The starting design is a nanobody modelled against the N-terminal domain of a bacterial BRO family protein.

Target sequence: MAKKEVITYSQQTFENIKHTDENGTEFWYARELQKALEYTEYGKFLPVIKKAIEACRKTGFDEGNHFAHVSEMVNIGSGAERKMDSYKLSRYACYLIVMNGDPRKEVIALGQTYFAVKTRQNEI

Starting nanobody: QLQLVESGGGLVQAGGSMRLSCAASGTIINYDVGWHRQAPGKQRELVAKIGFDSTSLDDSVKGRFTISRDNTKNTVYLQMNSLKVEDTAVYYCAASEMYGFFFSYWGQGTQVTVSS

Structure prediction before any mutation:
């Protein structure tokens, strides 16, 4: 797959899990981002989120403006769902997460491209 | 704490133009800056937003309003053309950390009144 085609494919993956609130503000749910970044266990993803929160604090930003505690409905098998702790993540939070992710994972590099670069065509 | 001061409001006839300014007390390059308005009896609404790499406008003002910024003056502008009576409102400048969920810094507001 050509490099350009791989970038396009990853943009569609992260774009498909993007949510927009009533004010047009973009956000991502942590458990959906976990899957897109190929972390099989939330317990292995959560330390990456916490590193991103720390990085956010060091820039002087309000972490609550980028990492909001929420509950997500999680499929636990056989069509059953359960509310589990999670986060709403801003685009900036997602960027910090991928910057603190495992650099050996290809999807981390693809995520860095997606969250760091935004064209005008993607702004709606 | 970032401080925002609006100016440029006033009375204008329908069809006219007006430019609002939002002067910030510090660098704004890492902030999203929005113009909100609140008409009497209505909820405050986001009219225009400018960020690092993007701008957006509410559908009701597209083609009539333009948002811009001058990072050397730490100032954001709202150019309002073809003004209508329904544009009458208090206009507030607000800032959010880049891509943030909520606007944390608010100006005092400036009245815009469009007469027929």
């Amino acid at each position: 797959m050509a490099k350009k085609e791989v970038i396009t494919y990853s943009q569609q993956t992260f774009e498909n899990i993007k949510h927009t609130d009533e004010n047009g503000t973009e956000f991502w749910y942590a458990r959906e981002l976990q899957k897109a970044l190929e972390y099989t266990e939330y317990g292995k993803f959560l330390p990456v989120i916490k590193k991103a929160i720390e990085a956010c604090r060091k820039t002087g930003f309000d972490e609550g403006n980028h990492f909001a505690h929420v509950s997500e409905m999680v499929n636990i098998g056989s069509g059953a769902e359960r509310k589990m702790d999670s986060y709403k993540l801003s685009r900036y939070a997602c960027y910090l997460i991928v910057m603190n992710g495992d650099p050996r994972k290809e999807v981390i590099a693809l995520g860095q491209t997606y969250f760091a670069v935004k064209t005008r065509q993607n702004e709606i | 704490q970032l401080q925002l001061v609006e100016s440029g409001g006033g009375l204008v006839q329908a069809g006219g133009s007006m430019r609002l300014s939002c002067a910030a007390s510090g660098t704004i390059i890492n902030y999203d800056v929005g113009w909100h308005r609140q008409a009497p009896g209505k909820q405050r609404e986001l009219v225009a937003k400018i960020g690092f790499d993007s701008t957006s406008l509410d559908d009701s003002v597209k083609g009539r309003f333009t948002i811009s910024r001058d990072n050397t003056k730490n100032t954001v502008y709202l150019q309002m053309n073809s003004l209508k009576v329904e544009d009458t409102a208090v206009y507030y400048c607000a800032a959010s950390e880049m891509y943030g969920f909520f606007f944390s810094y608010w100006g005092q507001g400036t009245q815009v009144t469009v007469s027929s």

The nanobody sits on the target through its CDR3 loop. Its F101 nestles among target F27, N65, H66, A68, K88, L89 and S90, while its S96 and the backbone of its F101 and F102 hydrogen-bond to target N65. Binder E97 bonds to target D62 and H66, and binder Y99 rests on target R91.

All structures and effects described here come from computation, not from experiment. Residues are numbered sequentially along each chain, not by an antibody scheme. Every swap is made in the parent sequence, meaning the best nanobody so far, and is carried forward only where stated.

Q: Binder N30, in CDR1, has no lasting contact with the target. What does N30D do?

A: The modelled interaction stays about the same. The aspartate grazes target T119, binder F52 now meets target K118 and T119, and binder D53 forms a salt bridge with that lysine. These additions bring no evident benefit.

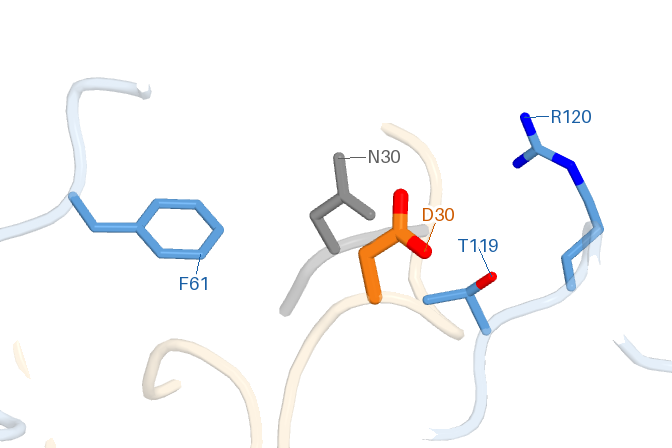
N30D is shown with the old side chain in gray, the new one in orange, and target F61, T119 and R120 in blue. Here and below, any dashes link polar atoms that lie close in one sampled model; a bond that most other predictions lack is treated as absent in the text.

Q: Binder Y99, in CDR3, lies against target R91. What happens when Y99F removes its hydroxyl?

A: Predicted stability is essentially unchanged. Phenylalanine keeps the contact with target R91 and also reaches Y92, suggesting that the hydroxyl is dispensable.

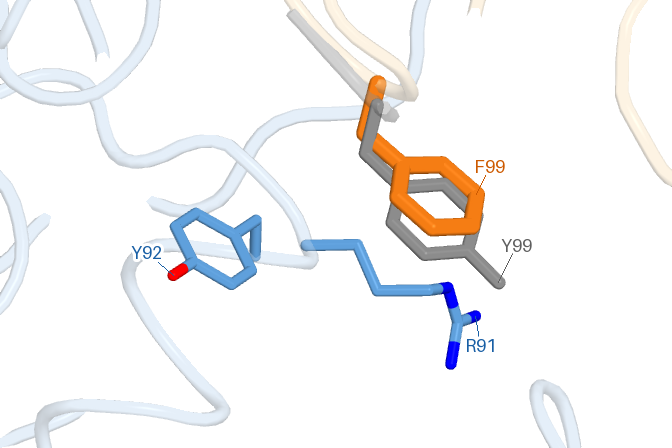
Y99F is shown beside target R91 and Y92.

Q: How does Y99W fare, with a larger ring system replacing the tyrosine on target R91?

A: The modelled interaction gets weaker. Tryptophan touches target R91, K118 and T119, but binder F101 loses target F27. The extra bulk may disturb how the rest of the loop sits.

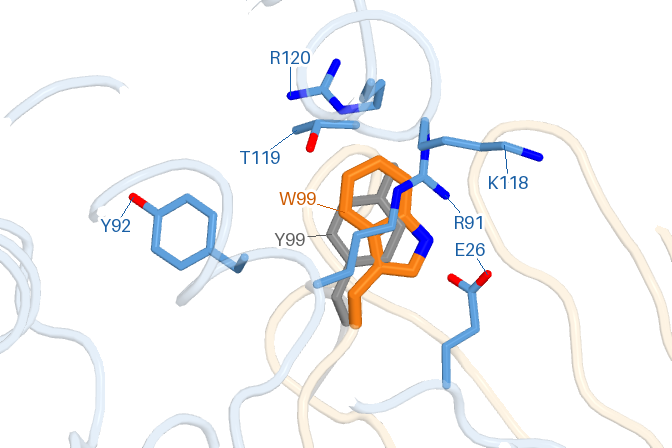
Y99W is shown with nearby target residues, including R91, K118 and T119.

Q: Binder F102, in CDR3, rests on target G64 and N65 and bonds to N65 through its backbone. What follows from F102M?

A: Little changes in the predicted interaction. Methionine keeps both the bond and the packing at target N65, though not G64. Binder F52 picks up target K118, and binder Y99 picks up target V117. An aromatic ring seems unnecessary here.

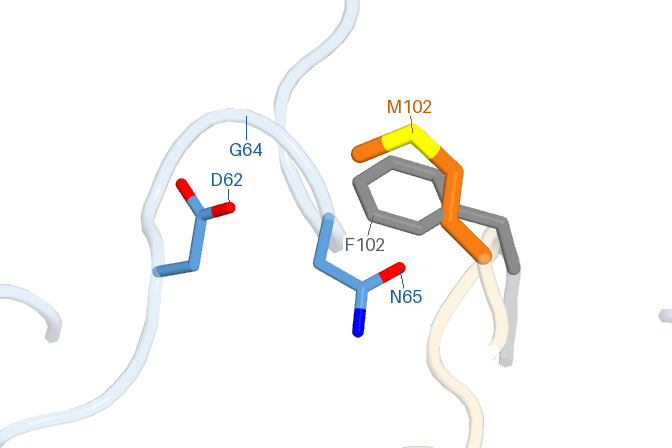
F102M appears with target D62, G64 and N65.

Q: Binder F52, in CDR2, makes no consistent target contact in the parent sequence. What does F52I do?

A: It is predicted to stabilize the complex, and it joins the parent sequence. Isoleucine has no regular partner either, but binder M98 now settles against target Y92 and V117. The benefit may be indirect, through the seating of CDR3.

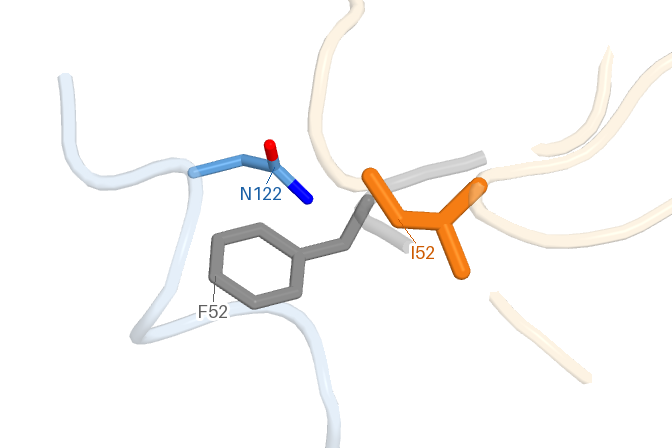
F52I is shown with target N122.

Q: Binder E97, in CDR3, lies against target F61 and D62 and hydrogen-bonds to target H66 and the D62 backbone. What comes of E97S?

A: The modelled interaction gets much weaker, and the nanobody can no longer be placed reliably. Serine is probably too short to make glutamate's bonds, and it lacks the charge.

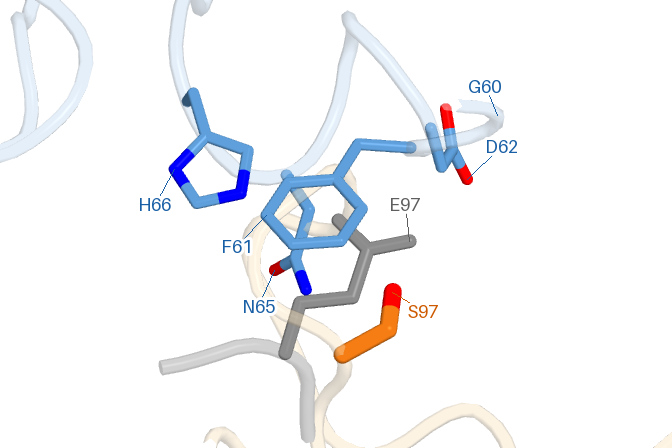
E97S is laid onto the parent's pose, near target F61, D62, N65 and H66.

Q: What if F102V puts a small branched side chain in place of the ring on target G64 and N65?

A: The complex is predicted to be about as stable as before. Valine gives up the ring's packing but retains the backbone bond to target N65, so that packing appears to contribute little.

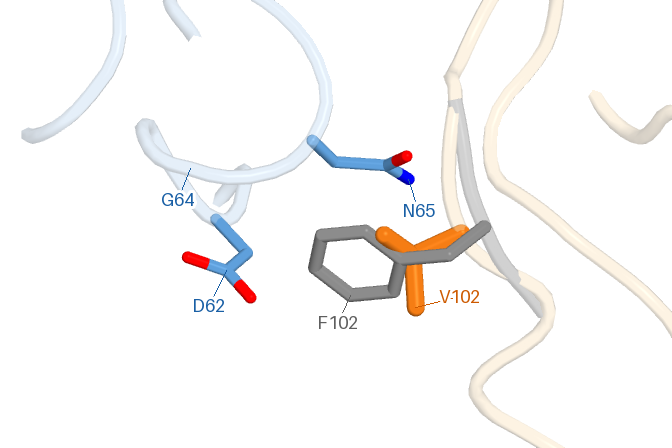
F102V is drawn next to target D62, G64 and N65.

Q: Y99Q trades the ring on target R91 for a flexible amide. How does this design do?

A: The swap is predicted to destabilize the complex. Glutamine only skims target T25, E26, S90 and R91. Binder S96 loses its bond to target N65, and binder E97 lets go of target D62. Binder K49 gains target G24, but binder D53 comes near the like charge of target E26. The ring may have been steadying the loop.

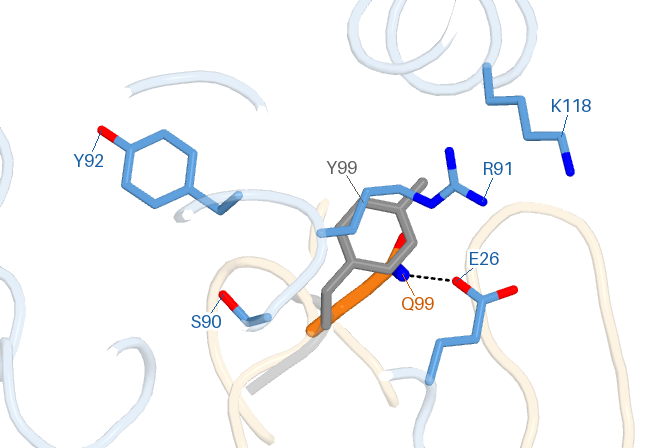
Y99Q is shown among target E26, S90, R91, Y92 and K118.

Q: Binder V33, in CDR1, has no regular partner on the target. What is the effect of V33M?

A: The modelled interaction gets stronger, and the parent sequence now carries F52I+V33M. Methionine also forms no lasting target contact, so the contacts do not explain the gain. Better packing within the nanobody is one possibility.

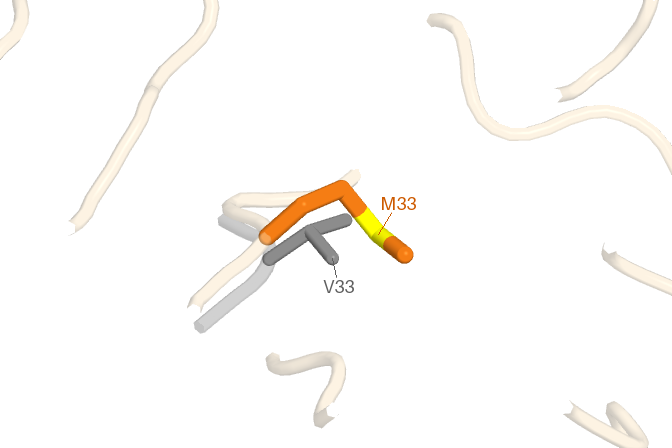
V33M is shown with no target residue close enough to draw.

Q: F102S places a small polar residue where the ring meets target G64 and N65. What is the result?

A: The predicted complex is less stable. Serine keeps the backbone bond to target N65 just as valine did, so the contacts do not separate them. Some nonpolar bulk may help this stretch of loop hold its shape.

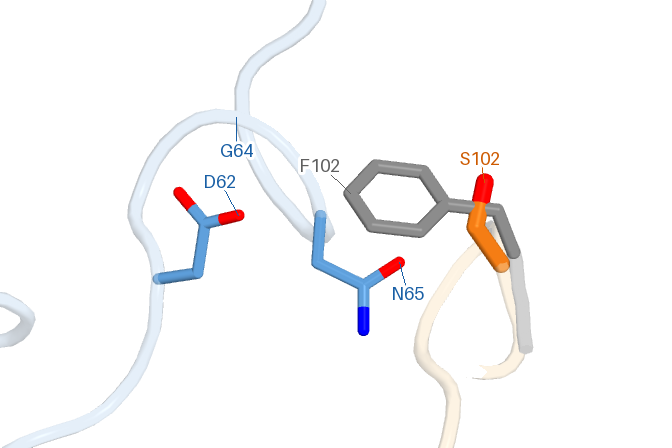
F102S is shown by target D62, G64 and N65.

Q: Binder E97 touches target F61 and bonds to target D62 and H66. What about E97M, which has a similar length?

A: This swap is predicted to destabilize the complex severely, and no dependable binding arrangement emerges. Taken with serine, it suggests that the position needs the hydrogen-bonding carboxylate, and that reach alone is not enough.

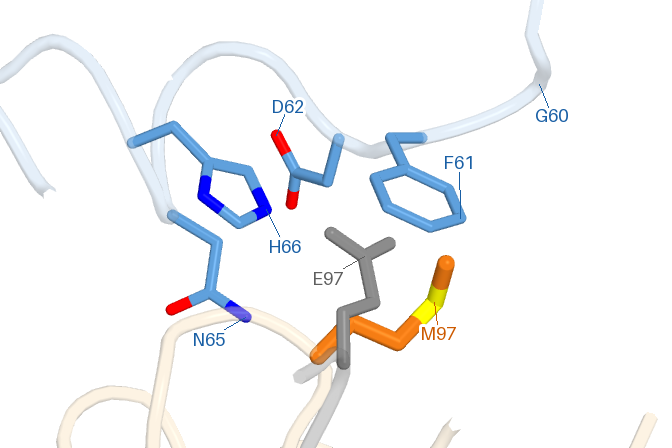
E97M is overlaid on the parent's pose, with target F61, D62, N65 and H66.

Q: Binder I29, in CDR1, leans on target R120. What happens when I29V trims it by one carbon?

A: The modelled interaction holds roughly steady. Valine only brushes target R120 and Q121, which suggests that close packing here matters little.

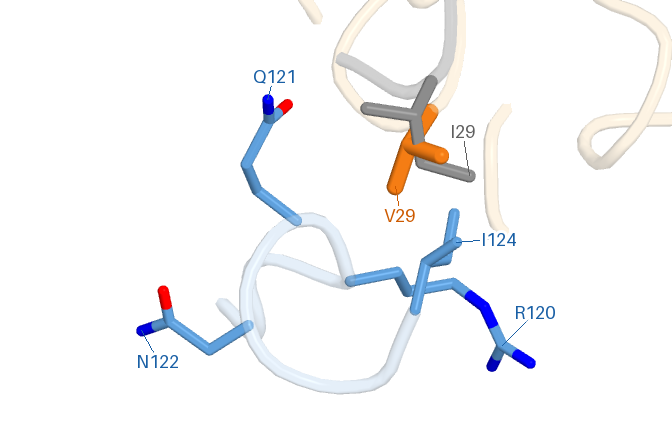
I29V appears with target R120, Q121, N122 and I124.

Q: Binder S96, in CDR3, hydrogen-bonds to target N65. How does S96D fare?

A: Predicted stability falls sharply, leaving the nanobody's placement uncertain. Aspartate is larger, charged and unable to donate a hydrogen bond as a hydroxyl does, any of which could suit this spot poorly.

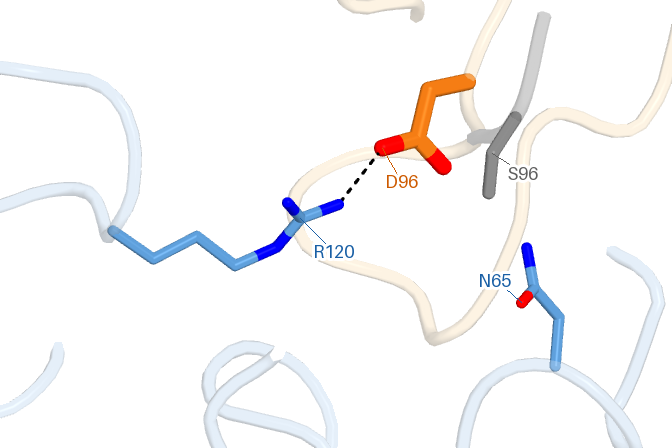
S96D is shown with target N65 and R120.

Q: Binder M98, in CDR3, sits against target F61, Y92 and V117. What does M98N do?

A: The modelled interaction gets far weaker. The nanobody shifts, and asparagine makes only glancing contact with target H66 and Y92. Binder E97 loses its bond to target H66, while binder L46 and Y99 part from target N23 and Y92, respectively. A short polar amide is probably a poor match for this hydrophobic patch.

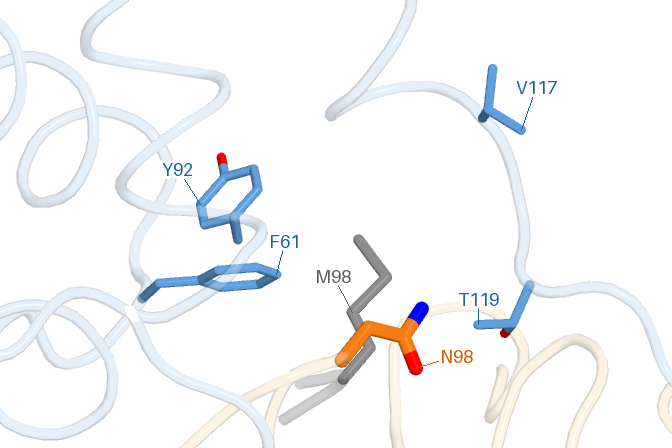
M98N is drawn with target F61, Y92, V117 and T119.

Q: Binder G100, in CDR3, lightly touches target T25, N65 and H66. What if G100S gives it a side chain?

A: The complex is predicted to be greatly destabilized, with no trustworthy pose to inspect. The loop may need a backbone turn that glycine adopts easily, or there may be no room for a side chain.

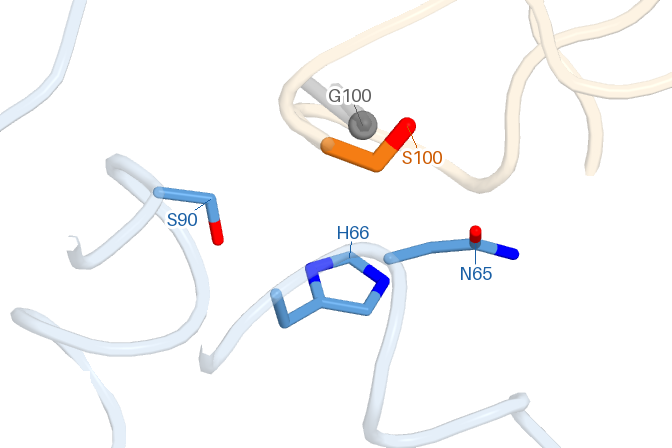
G100S is shown near target N65, H66 and S90.

Q: In the parent sequence that now includes V33M, binder Y99 contacts target R91, Y92 and V117. What does Y99Q do in this setting?

A: Here the modelled interaction gets much weaker. Glutamine merely grazes target H66, S90 and R91, and the bonds from binder S96 to target N65 and from binder E97 to target H66 disappear. The cost may be greater this time because the ring had more packing to lose.

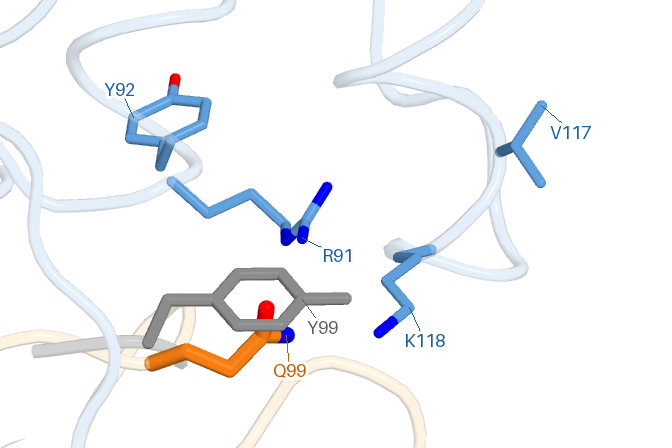
Y99Q is shown beside target R91, Y92, V117 and K118.

Q: Binder F101, in CDR3, bonds to target N65 through its backbone and fills the pocket lined by target F27, H66, A68 and K88 to S90. How does F101W do?

A: A large loss of stability is predicted. Tryptophan keeps those contacts, adds target T25 and F67, and bonds to the backbone of target E26. Elsewhere, however, binder L46 loses target N23, binder K49 loses its bond to target T25, and binder Y99 loses target Y92. The larger ring seems to fit at the expense of the surrounding interface.

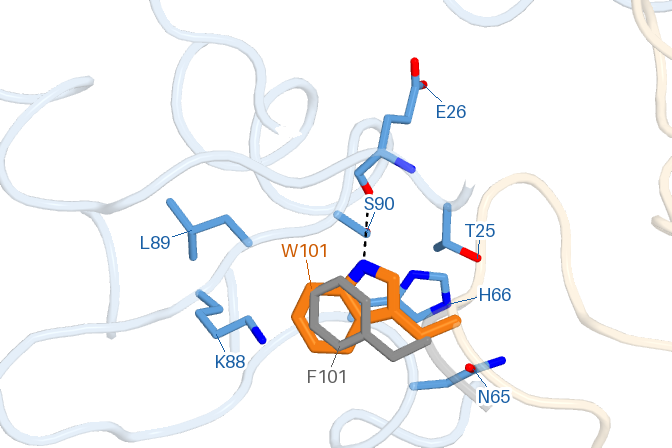
F101W is shown among target residues including T25, E26, N65, H66 and K88.

Q: Binder S56, in CDR2, just reaches target N23. What comes of S56F?

A: The modelled interaction gets much stronger, and the swap enters the parent sequence. The ring lies across target loop residues E22, N23 and G24. Binder K49 gains a bond to the backbone of target N23, and binder F101 reaches target T25. Covering this loop probably provides an anchor outside CDR3.

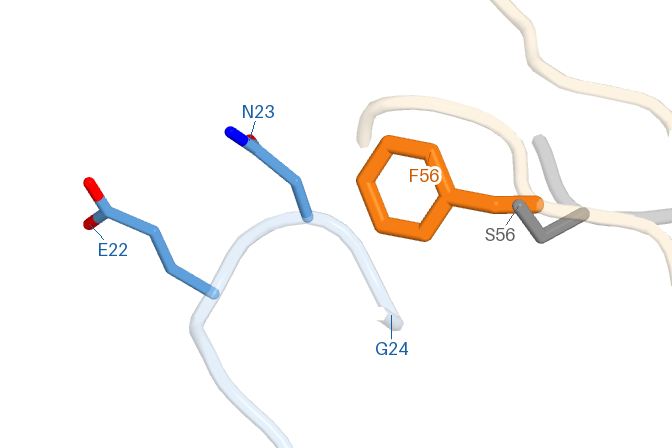
S56F appears with target E22, N23 and G24.

Q: What happens when F102G removes the side chain that rests on target G64 and N65?

A: It is predicted to destabilize the complex heavily. Glycine scarcely meets target N65, and the backbone bond is gone. Binder S96 also loses its bond to that residue, while binder F56 and E97 lose packing on target E22 and D62, respectively. Since methionine and valine are tolerated and serine is costly, a nonpolar side chain likely holds the backbone in position.

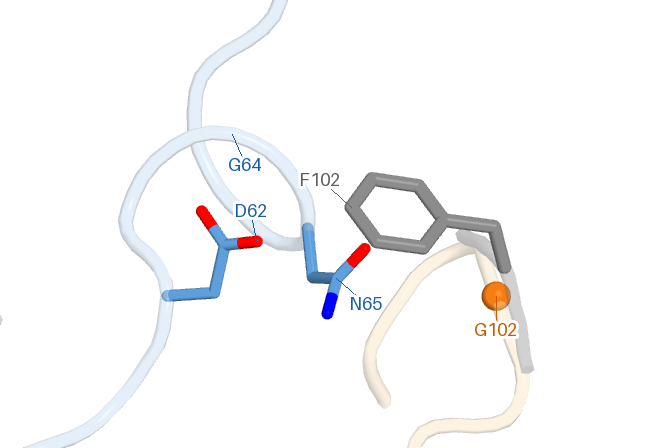
F102G is shown with target D62, G64 and N65.

The best design overall is V33M+F52I+S56F. Its interface is modelled with confidence, and its predicted interaction is far stronger than that of the starting nanobody.

Final sequence: QLQLVESGGGLVQAGGSMRLSCAASGTIINYDMGWHRQAPGKQRELVAKIGIDSTFLDDSVKGRFTISRDNTKNTVYLQMNSLKVEDTAVYYCAASEMYGFFFSYWGQGTQVTVSS

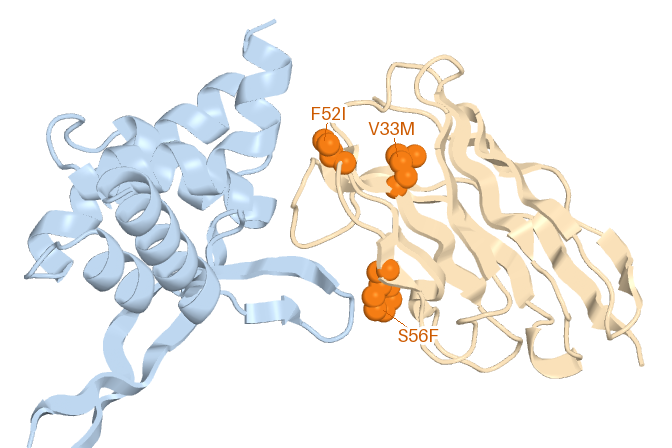
The whole final complex is shown with the target in pale blue, the binder in pale orange, and the side chains that differ from the start as orange spheres.

Against this target, the predictions favor a binder whose CDR3 carries the interface around target N65 and H66. They favor the small hydroxyl of S96 for target N65, the carboxylate of E97 for target H66 and the D62 backbone, and hydrophobic M98 against target F61 and Y92. Binder position 99 does best with tyrosine or phenylalanine on target R91, position 100 with glycine, and position 101 with phenylalanine in the pocket. Position 102 accepts phenylalanine, methionine or valine, with its backbone bonded to target N65.

Outside CDR3, the predictions favor phenylalanine at binder position 56, covering the target's E22 to G24 stretch alongside binder L46 and K49. They also favor binder M33 and I52, which appear to act indirectly. The choices they disfavor in the binder are tryptophan at 99 or 101, polar amides at 98 or 99, aspartate at 96, loss of the carboxylate at 97, serine at 100, and serine or glycine at 102.